# Substitutions in a minibinder against a Rhodobacterales mobilization protein

The surface covered by the binder lay mostly in the C-terminal part of the target, a mobilization protein from Rhodobacterales (the sequence may be one domain of it). It comprised parts of two helices, a short stretch of strand and the leucine that ends the chain.

Target sequence: MSEEKVMVKFTSRYEVQDEHRGTDEATVYDKGLRKSFDRSSALHFLRRGVAVPARQSDAEKVADAL

Starting minibinder, 79 residues: SVTRAMLEESQKRIPVFLRVALGDAAPTVSLEDDEAAVATVRDQIAEKGVSDEVAERMIKQFKKLLEENRALKKALAAS

Co-folded model of the target and the binder:
């Protein structure tokens, strides 16, 4: 079905925990970044406490899955 | 069997939900009484103007988190 993006705002610096972690190829999201992700990824960041929904409409998309 | 780590994980989910659902109003929710907490969350969600459908899904999830936490506390106390 249609892909629904969820925008989050990072409240702390977060390094993606993949095989590039700790290297110069690591993906890092800085505090204050507002970025859209698929629902699954957004939930991951929200559950970790490193981000909040950027807008109320984003919160509505995910709150019942937390 | 139920462990303290499982209880701690359950307890972490509640503040995450409140922050996501209520934003700045999250700290106003007292968790000492589950029924009162649900009523407060419902009132705060209603103030945000979300549809009844969205509100009920959010409340259902919050109740689930509270019930799970209660069940883990009971199970841990019995061990």
């Amino acid at each position: 079905m249609s892909e629904e993006k969820v925008m989050v705002k990072f409240t702390s610096r977060y390094e993606v925990q993949d095989e590039h972690r700790g290297t110069d190829e690591a993906t890092v999201y800085d505090k204050g970044l507002r970025k859209s992700f698929d629902r699954s990824s957004a939930l991951h960041f929200l559950r970790r406490g490193v981000a909040v929904p950027a807008r109320q409409s984003d919160a509505e998309k995910v709150a019942d899955a937390l | 069997s139920v462990t303290r780590a499982m209880l701690e994980e359950s307890q972490k989910r509640i503040p995450v939900f409140l922050r996501v659902a209520l934003g700045d109003a999250a700290p106003t929710v007292s968790l000492e009484d589950d029924e009162a907490a649900v009523a407060t969350v419902r009132d705060q969600i209603a103030e945000k103007g979300v549809s009844d459908e969205v509100a009920e899904r959010m409340i259902k999830q919050f109740k689930k988190l509270l019930e799970e936490n209660r069940a883990l506390k009971k199970a841990l106390a019995a061990s």

All structures and binding outcomes here were estimated by computation, and none was measured.

Helix 1 of the binder rested against target Leu46, Val52, Pro53, Ala59, Ala63 and Leu66. The end of helix 2, the following loop and helix 3 ran along target Gln56, Glu60, Ala63 and Asp64. Each variant carried one binder substitution and was compared with the template, meaning the best design up to that point.

## p.Val16Ile

With p.Val16Ile in helix 1, predicted binding was essentially unchanged. Valine had packed against target Leu66, and isoleucine, one carbon larger, also reached Arg47. Meanwhile binder Val20 lost contact with target Leu46, so gain and loss may have cancelled. The starting design remained the template.

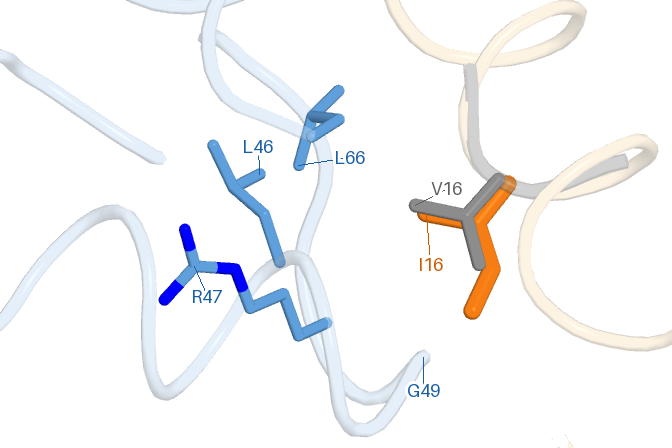
The p.Val16Ile site with target Leu46, Arg47, Gly49 and Leu66, showing the old side chain in gray, the new one in orange and target residues in blue. Dashes in these pictures mark polar contacts in a single prediction; some don't hold up in repeat predictions, and the text doesn't count them.

## p.Leu65Asn

The helix 3 variant p.Leu65Asn came out ahead in the prediction. Leucine had only grazed target Leu66, whereas the asparagine amide formed a hydrogen bond to its backbone. Binder Gln61 gained packing against target Ala65 and Leu66, although binder Arg13 lost its own hydrogen bond to the Leu66 backbone. A chain end exposes polar backbone atoms, which probably suited an amide better than a hydrocarbon. This variant became the template.

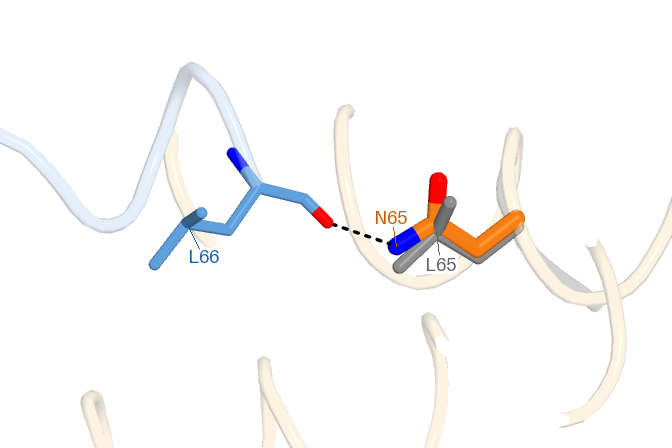
The p.Leu65Asn substitution beside target Leu66.

## p.Arg19Met

Introducing p.Arg19Met in helix 1 left predicted binding about level. Both side chains lay against target Val52, suggesting that this contact needed the nonpolar stem of arginine more than its charge. The template kept Arg19.

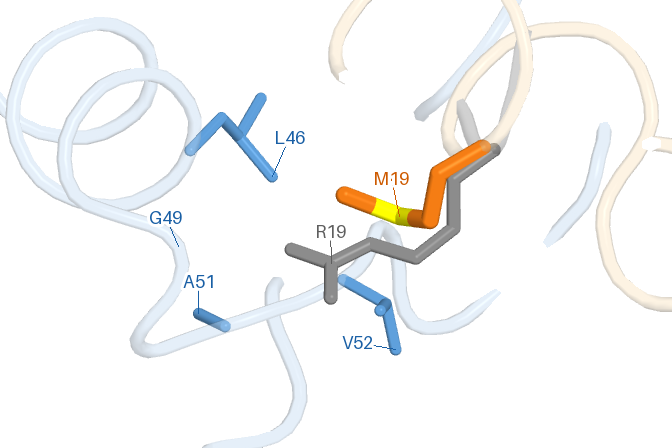
The p.Arg19Met site with target Leu46, Gly49, Ala51 and Val52.

## p.Arg57Gln

The p.Arg57Gln variant, in helix 3, was predicted to bind far worse. Arginine had packed against target Asp64 and formed a salt bridge with it. Glutamine is shorter and neutral, so it cannot supply that charge pairing, and the variant could not be placed reliably on the target. Arg57 stayed.

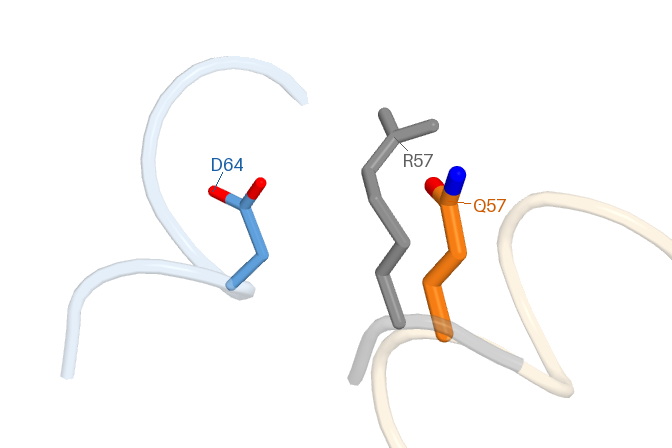
The p.Arg57Gln substitution next to target Asp64.

## p.Arg13Phe

Predicted binding was greatly reduced by p.Arg13Phe in helix 1. In the template, arginine only brushed target Leu66, while the phenylalanine ring lay against Arg47 instead. This small exchange of contacts does not explain so large a loss, though a positive charge near the target's C-terminus may have been useful. The substitution was dropped.

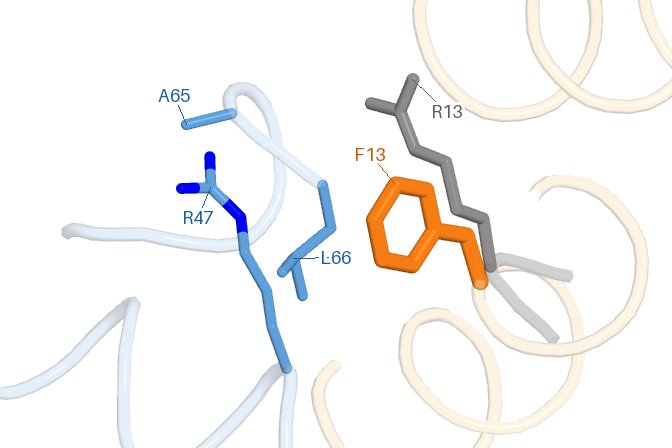
The p.Arg13Phe site with target Arg47, Ala65 and Leu66.

## p.Phe17Leu

By the model, p.Phe17Leu in helix 1 made the design much less likely to bind. Phenylalanine had covered target Ala63, whose small side chain leaves room for a bulky partner. With leucine, no dependable complex emerged, so being hydrophobic was apparently not enough here. Phe17 was retained.

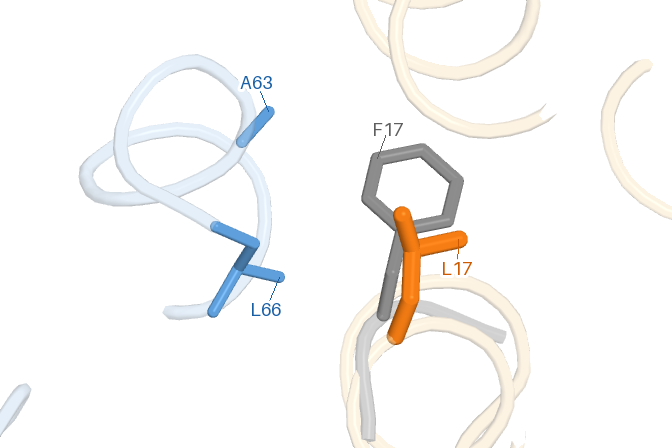
The p.Phe17Leu substitution near target Ala63 and Leu66.

## p.Arg57Met

The p.Arg57Met variant fell far behind in the prediction, and its position on the target was uncertain. Methionine resembles the flexible stem of arginine but cannot form the salt bridge to target Asp64. The resemblance that sufficed at binder position 19 did not suffice here, and the template stood.

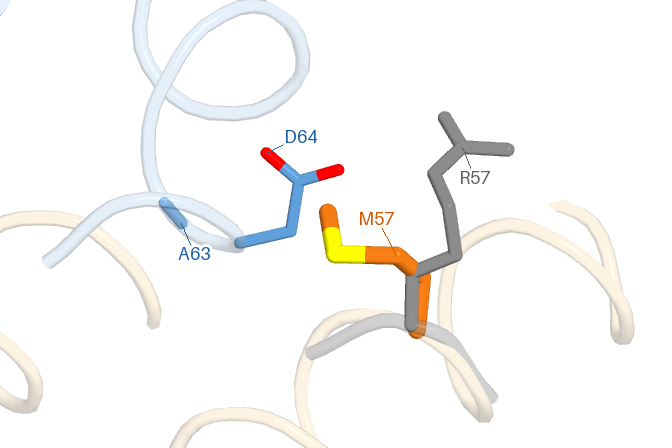
The p.Arg57Met variant laid onto the template's pose, with target Ala63 and Asp64.

## p.Ala21Ile

With p.Ala21Ile in helix 1, the design was predicted to bind worse. Alanine had made only marginal contact with target Ala63, while isoleucine packed against both Ala63 and Leu66. Binder Arg13 and Val16 picked up contacts with target Leu66 and Arg47, respectively, and binder Arg19 gained a hydrogen bond to target Thr11.

However, binder Val16 lost target Leu66, Phe17 lost Ala63, and Val20 lost Ala59. The branched side chain seems to have displaced well-fitted neighbors, and it was not carried forward.

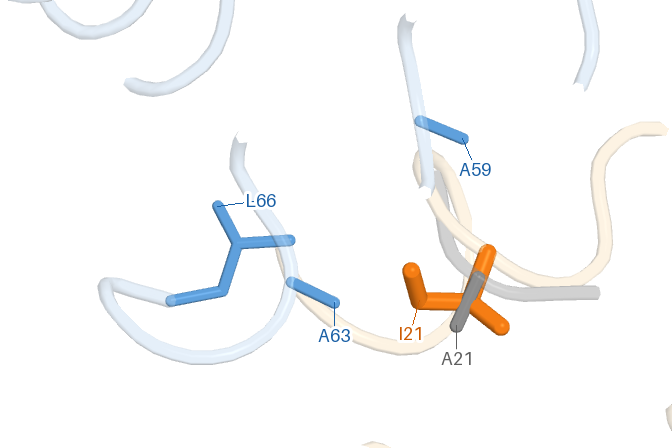
The p.Ala21Ile site with target Ala59, Ala63 and Leu66.

## p.Arg57Asp

For p.Arg57Asp, predicted binding was sharply reduced, and no convincing binding arrangement was found. Aspartate replaced the salt-bridge partner of target Asp64 with a like charge. Repulsion may have contributed, although neutral replacements had also fared badly. Arginine again stayed.

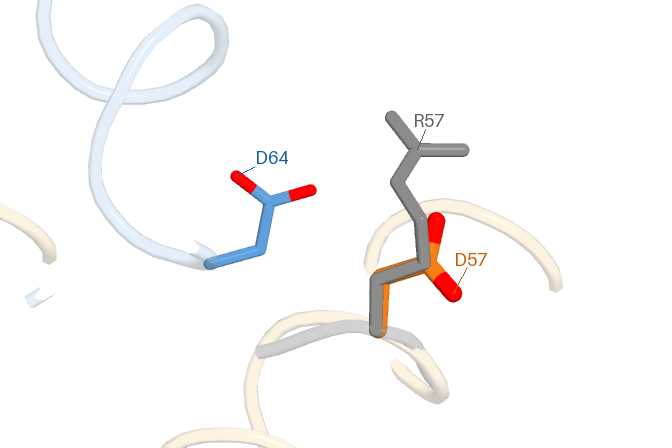
The p.Arg57Asp variant superimposed on the template's pose, beside target Asp64.

## p.Val50Ile

Predicted binding was improved by p.Val50Ile, in the loop between helices 2 and 3. Valine had packed against target Glu60 alone, and isoleucine spanned both Gln56 and Glu60. These polar residues have methylene stems that a hydrophobic side chain can cover, which may account for the gain.

Elsewhere, binder Arg19 formed hydrogen bonds to target Thr11 and the Gly49 backbone, while binder Met58 lost contact with target Glu60. The variant, carrying Ile50 and Asn65, became the template.

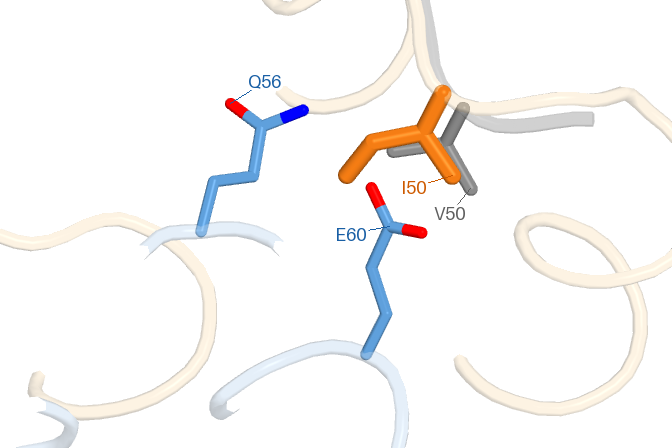
The p.Val50Ile substitution with target Gln56 and Glu60.

## p.Met58Arg

In helix 3, p.Met58Arg left the design far behind in the prediction. Methionine had rested on target Ala63, and the arginine variant had no trustworthy placement. Although the acidic target Glu60 was nearby, burying a charge against an alanine methyl group was probably costly. The template kept Met58.

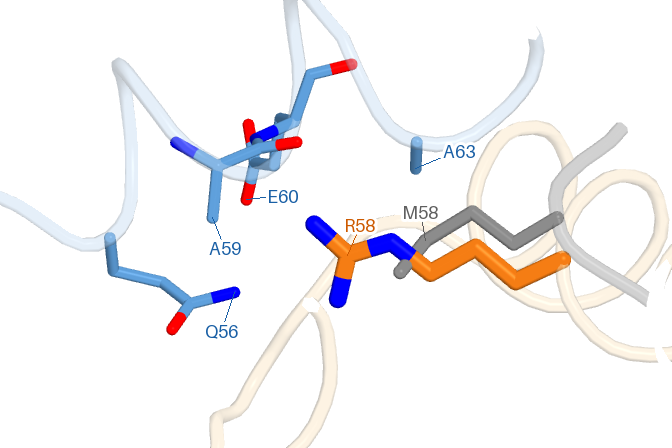
The p.Met58Arg site with target Gln56, Ala59, Glu60 and Ala63.

## p.Glu67Lys

The charge reversal p.Glu67Lys, in helix 3, made no appreciable difference to predicted binding. Neither side chain touched the target consistently, which plausibly explains the tolerance. Binder Met58 regained its contact with target Glu60 without evident benefit, and the substitution was not adopted.

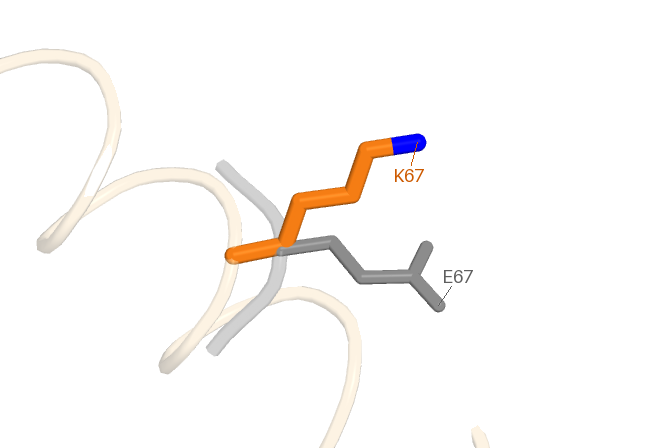
The p.Glu67Lys site, with no target residue close enough to be drawn.

## p.Phe17Gly

The p.Phe17Gly variant was far less likely to bind, by the model, and yielded no reliable complex. Glycine removed the ring that had covered target Ala63, and it also tends to destabilize helices. Since helix-friendly leucine had fared badly too, loss of the large ring was the likelier shared cause. Phe17 remained.

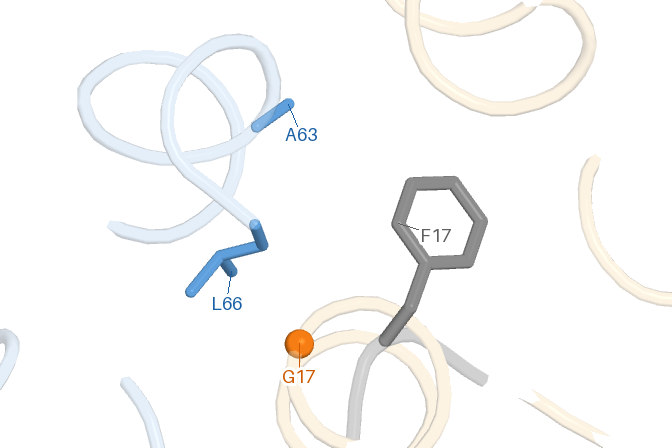
The p.Phe17Gly substitution near target Ala63 and Leu66.

## p.Arg57Phe

With p.Arg57Phe, predicted binding dropped steeply, and the binder's placement was again in doubt. An aromatic ring offered bulk but no charge to pair with target Asp64. Polar, aliphatic, acidic and aromatic replacements had all given large losses, pointing to the salt bridge as the feature that mattered. The template was unchanged.

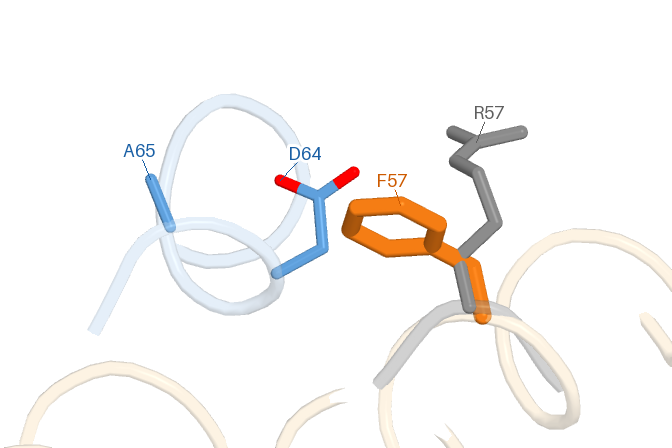
The p.Arg57Phe variant laid onto the template's pose, with target Asp64 and Ala65.

## p.Ala36Asp

The helix 2 variant p.Ala36Asp was predicted to bind much worse and could not be positioned with confidence. Alanine had made no lasting contact with the target, so the interface offers no explanation. Aspartate favors helices less than alanine does and may have disturbed the binder's own fold. Ala36 was kept.

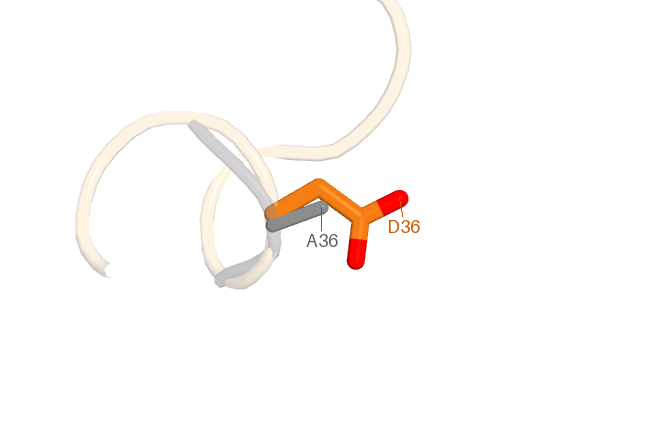
The p.Ala36Asp variant superimposed on the template's pose, with no target residue near enough to draw.

## p.Pro15Ala

In helix 1, p.Pro15Ala came out ahead in the prediction. Neither residue made a steady target contact, and the only change at the interface was the loss of the hydrogen bond from binder Arg19 to the target Gly49 backbone, so contacts do not explain the gain. Proline lacks the amide hydrogen used in helical hydrogen bonding, and alanine may have steadied the helix carrying binder Val16, Phe17 and Val20. This variant became the template.

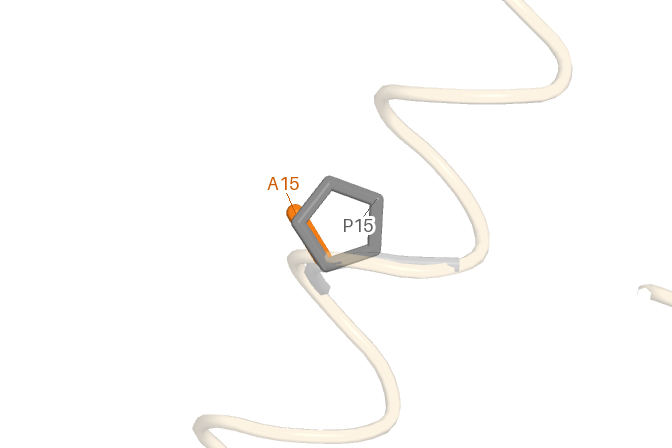
The p.Pro15Ala site, with no target residue within drawing range.

## p.Asn65Tyr

Predicted binding was greatly reduced by p.Asn65Tyr in helix 3. Asparagine had been hydrogen-bonded to the backbone of target Leu66, and tyrosine gave no credible complex. Its hydroxyl can form hydrogen bonds, but probably sat too far out on the bulky ring to serve. Of the three residues tried here, the compact amide fared best, and it was retained.

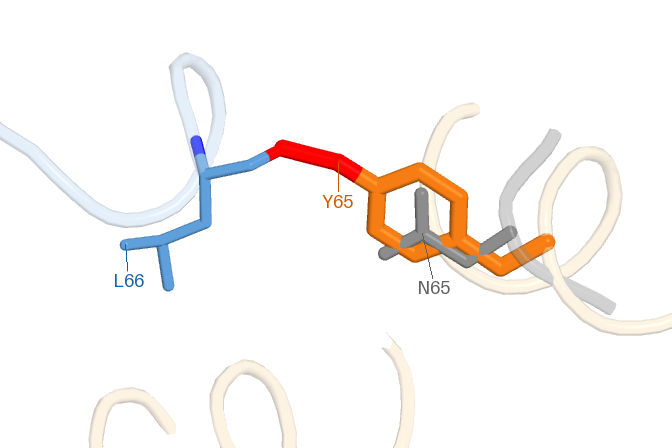
The p.Asn65Tyr substitution beside target Leu66.

## The final design and the target's preferences

The best design combined p.Leu65Asn, p.Val50Ile and p.Pro15Ala. It was predicted to bind far better than the starting design, with a confidently modelled interface.

Final sequence: SVTRAMLEESQKRIAVFLRVALGDAAPTVSLEDDEAAVATVRDQIAEKGISDEVAERMIKQFKKNLEENRALKKALAAS

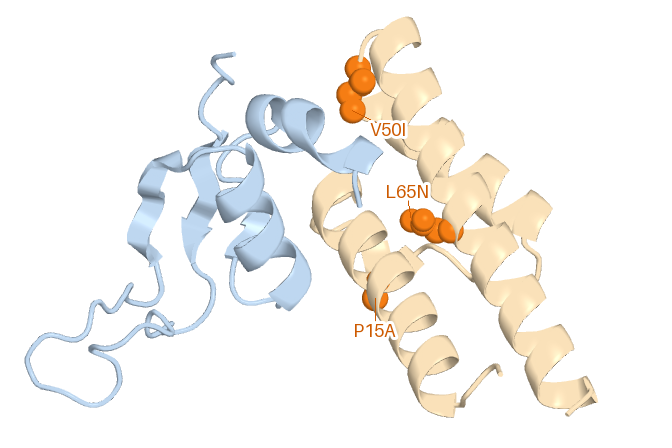
The whole final complex, with the target in pale blue, the binder in pale orange and side chains that differ from the start as orange spheres.

The predictions favored a hydrophobic face on binder helix 1. Phe17 covered target Ala63 and Leu66, Val16 met target Arg47 and Leu66, and Val20, never itself varied, touched target Leu46, Pro53, Ala59 and Leu66. Binder position 16 tolerated isoleucine, and position 19 accepted arginine or methionine against target Val52.

Along the target's last helix, the predictions favored binder Ile50 beside Glu60, nonpolar Met58 over Ala63, and Arg57 in a salt bridge with Asp64. At the target's chain end, the amides of binder Gln61 and Asn65 formed hydrogen bonds to the Leu66 backbone.

Within the binder, the predictions argued against removing the positive charge at 57, shrinking the ring at 17, enlarging Ala21, putting arginine at 58, or placing an aromatic ring at 13 or 65. Away from the interface, they favored alanine over proline at 15 and over aspartate at 36, probably because it supported the helices that present the binding surface.